An asparagine on one helix of the target, an HPt domain-containing protein from Desulfovibrionaceae, hydrogen-bonds to the backbone of the starting nanobody's CDR3 loop at two points. Around it lie nonpolar and charged side chains, mostly on helices. Every structure and every effect on binding described here comes from computation rather than measurement.

Target sequence: MLRDISRRYFADEFELNEPDVEELIQEALTTLAKGIEKLEQCFDQGHEAAELKEIAHALKGNLLNMGLPDQAQKALDVEDELEQDRELARSHFLALKRELENF

Starting nanobody: QVQLQESGGGLVQAGGSLRLSCAASGITFGDKSVAWYRQTPGKQRERIAIIRKFGNIEYVDSVKGRFTISRDDAKNTMYLQMNSLIPEDTAVYYCNLVNVFYGRLKIFWGRGTQVTVSS

This is the structural model for those sequences.
């Protein structure tokens, strides 16, 4: 589902053939997975909100660049919540992570 | 703002040569995947040459032995040397850069330069 949305975004935006789209998608997925793992580790280790916000901001940018604006908005929500309600931010991050696992 | 600008395109007779350049501003090419694509009207873009971020160079079969991709980090410029040109090489040629910066994936394209090979 999300993979098909992102694949069509790359194909349409750049008029690319299928092998080149798949290669860009794999690069994007690798970058996204690393960001998700980093943010989860930083949450688990009790890192400062400022650091967590930087990682969430990068996730938002990655999701936009993959043509996933709904998921990017959820990453922005996490970024905005971190100073006010860390437990809510973590809960929303884990939901986003679960959603992205269905790639 | 990151910009990629191609130059060196034009009209050339079959058997001739051209050297395309792609100058980058706002980003450096080092340790990034950089590529040349081409596109004919009504077709999708085809990647014809790439320098991968670890330095490996790959070409599609149709240009192997005729085209050479290179970069000059001191000038922040990528090149495509095109020899033994044939009419089938007629296309718009695009510079491409894939970058990860502070955990963000970014994909950049130039505006393209036209290459026309006459018989």
């Amino acid at each position: 589902m999300l993979r098909d949305i992102s694949r069509r975004y790359f194909a349409d935006e750049f008029e690319l053939n299928e092998p080149d789209v798949e290669e860009l998608i794999q690069e994007a997925l690798t970058t996204l997975a690393k960001g998700i793992e980093k943010l989860e580790q930083c949450f688990d280790q009790g890192h400062e909100a400022a650091e967590l916000k930087e990682i969430a901001h990068a996730l938002k940018g990655n999701l936009l660049n993959m043509g996933l604006p709904d998921q990017a908005q959820k990453a922005l929500d996490v970024e905005d919540e971190l100073e006010q309600d860390r437990e809510l931010a973590r809960s929303h991050f884990l939901a986003l992570k679960r959603e992205l696992e269905n790639f | 703002q990151v910009q990629l600008q191609e130059s060196g395109g034009g009209l050339v007779q079959a058997g001739g040569s051209l050297r395309l350049s792609c100058a980058a501003s706002g980003i450096t090419f080092g340790d990034k995947s950089v590529a040349w694509y081409r596109q004919t009207p009504g077709k999708q873009r085809e990647r014809i040459a790439i320098i991968r971020k670890f330095g490996n160079i790959e070409y599609v079969d149709s240009v192997k032995g005729r085209f050479t991709i290179s970069r000059d980090d001191a000038k922040n410029t990528m090149y495509l040397q095109m020899n033994s040109l044939i009419p089938e090489d007629t296309a718009v040629y695009y510079c491409n850069l894939v970058n990860v910066f502070y955990g963000r994936l970014k994909i950049f394209w130039g505006r393209g330069t036209q290459v026309t090979v006459s018989s």

Numbering is sequential along each chain and follows no antibody scheme. The asparagine is the target's N62, which bonds to the backbone of binder G103 and L105. The nanobody's framework lies against target F14 through E23, while CDR2 forms salt bridges with target E23 and E27. Each trial mutates the working design, the best so far, and is compared with it.

## Trial 1: Y102W

Y102W, in CDR3, is computed to be unfavorable. The tyrosine only grazes the target's A58, and with tryptophan the complex has no reliable pose. So light a contact does little to explain the loss. The tyrosine stays.

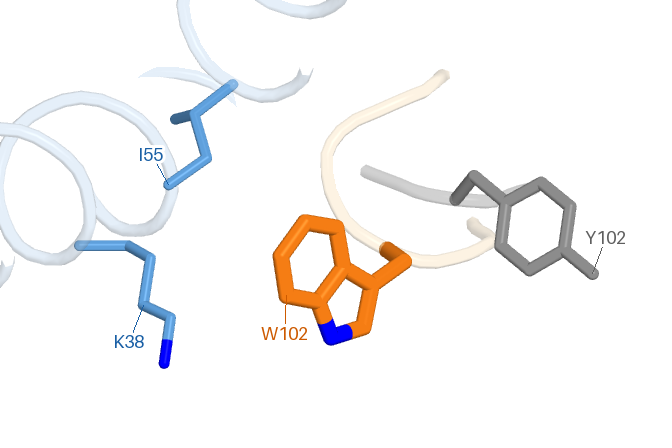
Y102W near target K38 and I55, with the old side chain in gray, the new one in orange and target residues in blue. Each close-up shows one of several predicted models, with close polar atoms joined by dashes; the text follows the consensus of the predictions, so the two can differ.

## Trial 2: L105S

Also computed to be unfavorable is L105S, in the same loop. The leucine rests against target A28, and its backbone bonds to N62 and N65. The serine variant cannot be placed with confidence, which suggests that these bonds need the support of a nonpolar side chain. Leucine is kept.

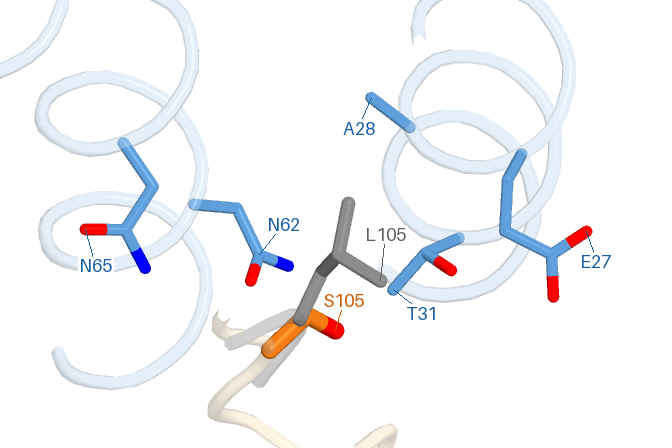
L105S, overlaid on the earlier design's pose, with target A28, N62 and N65.

## Trial 3: L105F

L105F is computed to be favorable. Phenylalanine keeps both backbone bonds and extends the packing from A28 to target F10, E27 and T31, although framework Y37 loses touch with target D20. The broad ring probably covers this patch more completely than leucine does. F105 enters the working design.

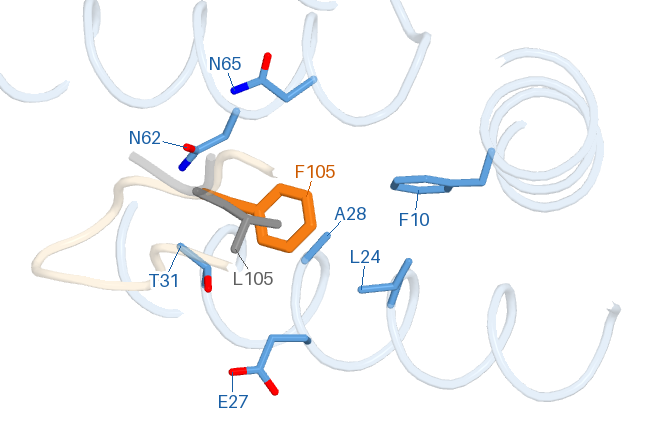
L105F among target F10, E27, A28, T31, N62 and N65.

## Trial 4: F105Y

For F105Y, the computed effect is strongly unfavorable. One added hydroxyl turns a well-packed ring into a variant with no dependable pose. The patch at target F10 and A28 may offer that group neither room nor a hydrogen-bond partner. Phenylalanine remains.

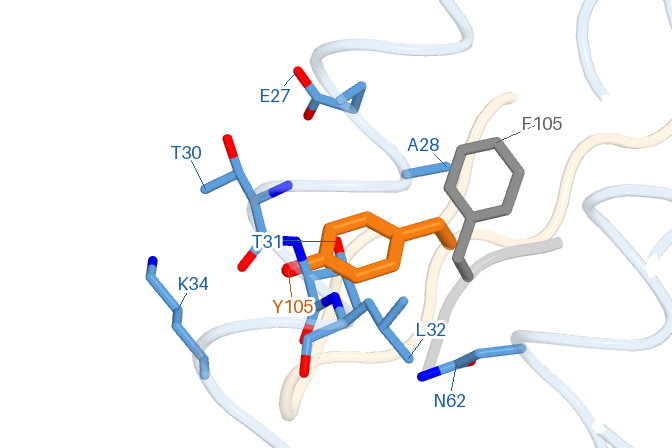
F105Y, superimposed on the earlier design's pose, near target E27, A28 and T31.

## Trial 5: K106L

K106L, in CDR3, is computed to be highly unfavorable. The lysine lies against target N65, whereas the leucine variant has no convincing placement. That single contact gives no clear reason for so large an effect, and the mutation is set aside.

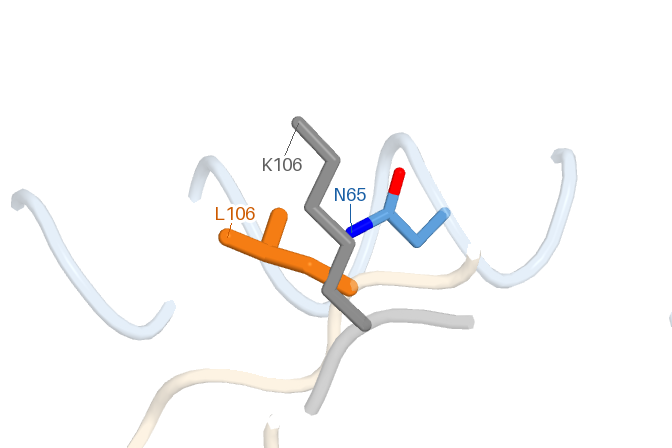
K106L beside target N65.

## Trial 6: R52G, V100T and G103S

Together, R52G in CDR2 and V100T and G103S in CDR3 are computed to be very unfavorable. Beforehand, R52 forms a salt bridge with target E23, V100 packs against E27, and the G103 backbone bonds to N62. Afterward, the pose is uncertain. Glycine cannot make the salt bridge, but the loss cannot be assigned to any one mutation. None is kept.

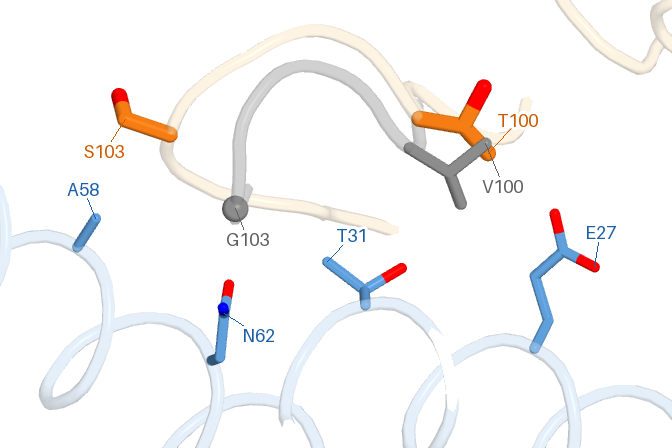
V100T and G103S, laid over the earlier design's pose, with target E27, T31, A58 and N62.

## Trial 7: G103L, K106L and I107L

The CDR3 combination G103L, K106L and I107L is computed to be favorable. L103 preserves the backbone bond to N62 and adds packing against target K34, G35, K38 and I55, where the lysines' hydrocarbon stems can suit a nonpolar neighbor. L106 only brushes N65, and L107 meets target F10, F14 and L24 just as isoleucine does. Elsewhere, binder Y37 regains D20 and F105 loses F10.

The new packing at 103 is a plausible source of the gain, though it is not tested alone. K106L, costly by itself, is tolerated in this company. All three mutations are carried forward.

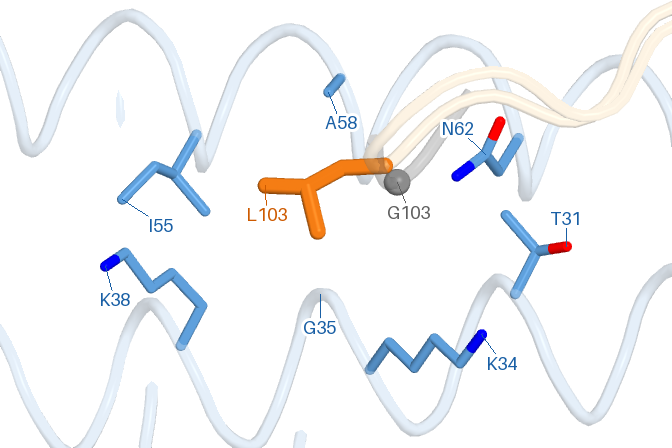
G103L with target K34, G35, K38, I55 and N62.

## Trial 8: F105I

A large unfavorable effect is computed for F105I. The ring sits against target E27, A28 and T31, but isoleucine yields no trustworthy pose. Nonpolar character alone seems insufficient: a shorter side chain that branches next to the backbone may fit this surface poorly. F105 is retained.

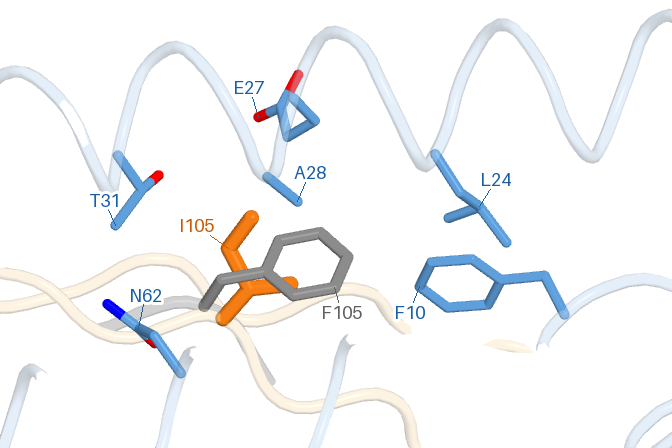
F105I near target F10, E27, A28 and T31.

## Trial 9: L103D

L103D is computed to be sharply unfavorable. Leucine's contacts with target K34, G35, K38 and I55 give way to an unresolved binding mode. Despite the two lysines, the spot appears to suit nonpolar packing better than a short carboxylate, which is costly to strip of water. Leucine stays.

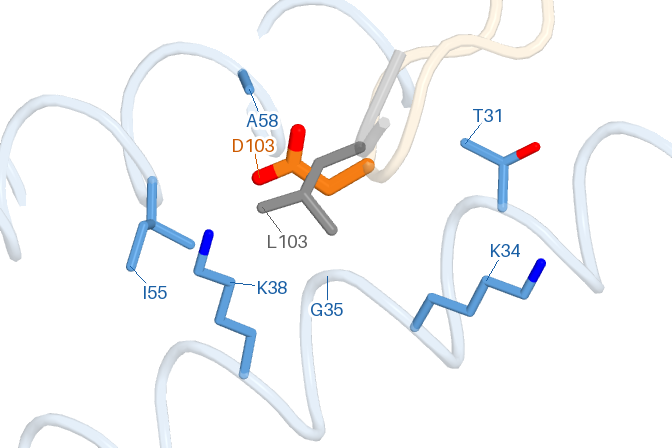
L103D facing target K34, G35, K38 and I55.

## Trial 10: L103I

With L103I, the computed result is again strongly unfavorable. Isoleucine matches leucine in size, yet the variant has no well-defined pose. Its branch near the backbone may disturb the loop shape that lets position 103 both pack on the target and bond to N62. The working design is unchanged.

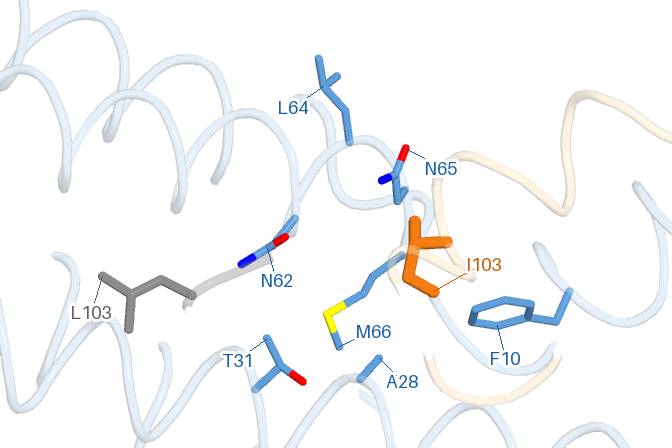
L103I, placed on the earlier design's pose, with target F10, A28, T31, N62 and N65.

## Trial 11: Y102D

Y102D is computed to be heavily unfavorable. The tyrosine now just skims target T31, and the aspartate variant cannot be positioned reliably. With both replacements faring poorly, Y102 may help shape CDR3, though its contacts do not show this. It is kept.

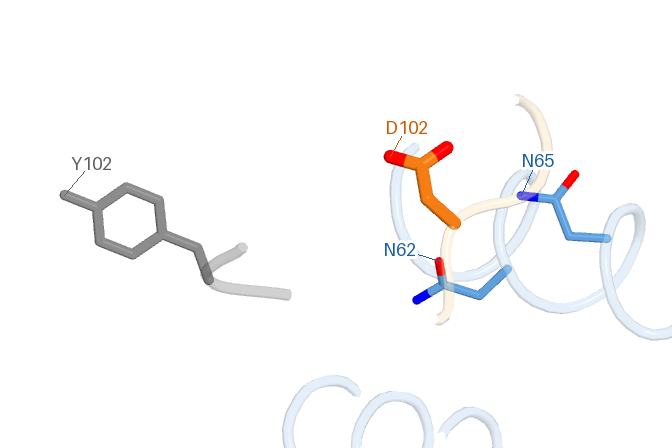
Y102D, overlaid on the earlier design's pose, near target N62 and N65.

## Trial 12: V100S

The computed effect of V100S is favorable. Valine only packs against target E27, while serine keeps that contact and adds a hydrogen bond. A small hydroxyl is probably a better partner for the carboxylate than methyl groups are. Binder F105 also recovers F10, and L103 loses G35. S100 joins the working design.

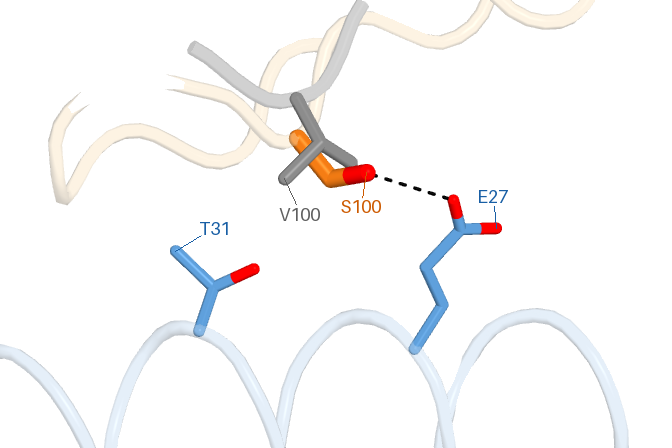
V100S beside target E27 and T31.

## Trial 13: L103W

L103W is computed to be roughly neutral. Tryptophan keeps target K38, I55 and the backbone bond to N62, and trades K34 for G35. There appears to be room for a larger nonpolar group, but no reward for it, so leucine remains.

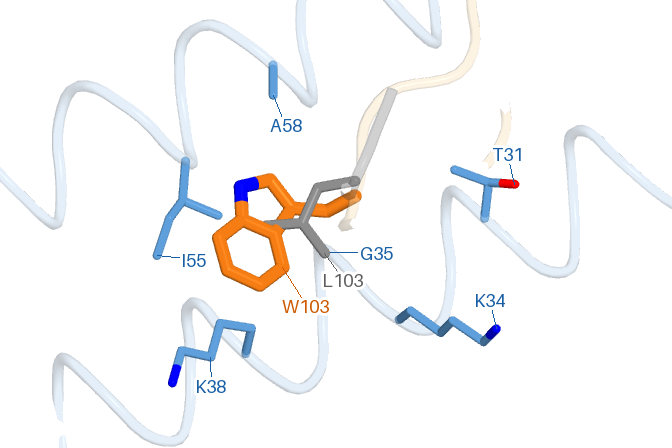
L103W against target K34, G35, K38 and I55.

## Trial 14: F101E

F101E, in CDR3, is computed to be favorable and is adopted. Neither phenylalanine nor glutamate makes a persistent contact with the target, so the contacts leave the gain unexplained. An indirect effect on the loop is possible.

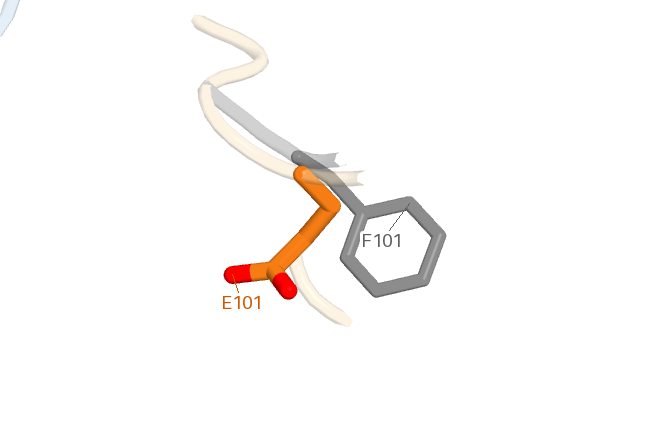
F101E, with no target residue near enough to be drawn.

## Trial 15: R52K, N56G and R104S

Combining R52K and N56G in CDR2 with R104S in CDR3 is computed to be very unfavorable. Lysine keeps the positive charge but not the salt bridge to target E23, perhaps for lack of arginine's reach. Position 56 has no lasting contact either way. S104 gives up arginine's packing on A58 and only grazes T31 and N62. Either loss could matter, and all three mutations are dropped.

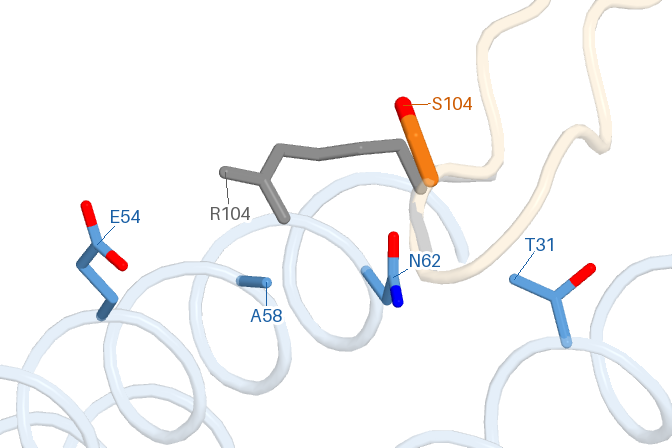
R104S near target T31, A58 and N62.

## Trial 16: F105L

Restoring the original leucine with F105L is computed to be strongly unfavorable. It still meets target E27, A28 and T31 and bonds to N65 through its backbone, but it loses the packing on F10 and N65 and the bond to N62. Binder R45 also loses its hydrogen bond to the F14 backbone, and L107 its packing on F14. The ring thus seems to help seat its neighbors, and it stays.

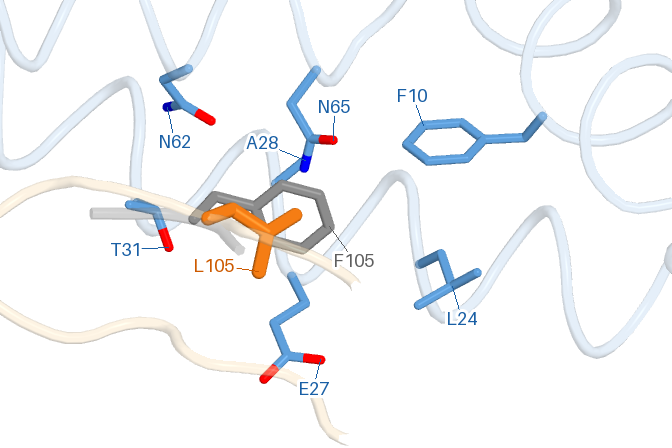
F105L among target F10, E27, A28, T31, N62 and N65.

## What the target wants

The best design overall comes from trial 14 and carries V100S, F101E, G103L, L105F, K106L and I107L. Its modelled interface is confident, and its predicted binding is far more favorable than that of the starting nanobody.

Final nanobody: QVQLQESGGGLVQAGGSLRLSCAASGITFGDKSVAWYRQTPGKQRERIAIIRKFGNIEYVDSVKGRFTISRDDAKNTMYLQMNSLIPEDTAVYYCNLVNSEYLRFLLFWGRGTQVTVSS

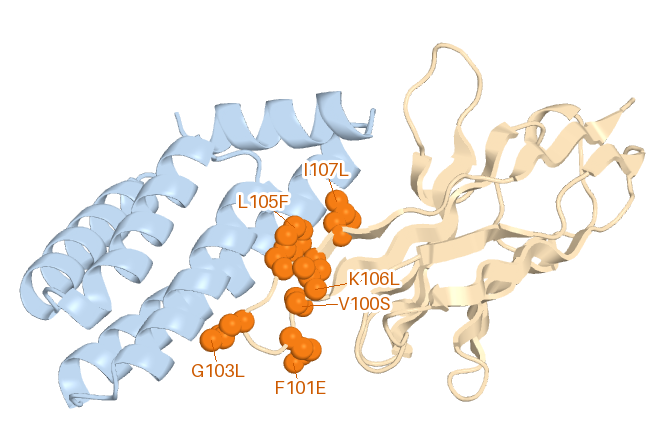
The final complex, with the target in pale blue, the binder in pale orange and the side chains that differ from the start as orange spheres.

The predictions favor a CDR3 that presents its backbone at 103 and 105 to target N62, and at 105 to N65, with well-fitted nonpolar side chains at both positions. At 105 they favor phenylalanine, spanning target F10, E27, A28 and T31, over leucine, isoleucine, serine or tyrosine. At 103, leucine or tryptophan suits the surface around target G35 and K38, while aspartate and isoleucine are to be avoided. Serine is preferred to valine at 100, facing target E27. Glutamate at 101 and tyrosine at 102 are favored for reasons the contacts do not reveal.

Binder R52, paired with target E23, and R104, against A58, are prudent to keep, although each is changed only alongside other mutations. Leucine at 107 covers target F10 and F14, and leucine at 106 is supported only together with L103 and L107. The rest of the modelled interface comes from framework residues that no trial varies: Y37 and W109 pack around target L16, Q39, Q44 and R45 hydrogen-bond along F14 to L16, and R47 engages D20 and E23.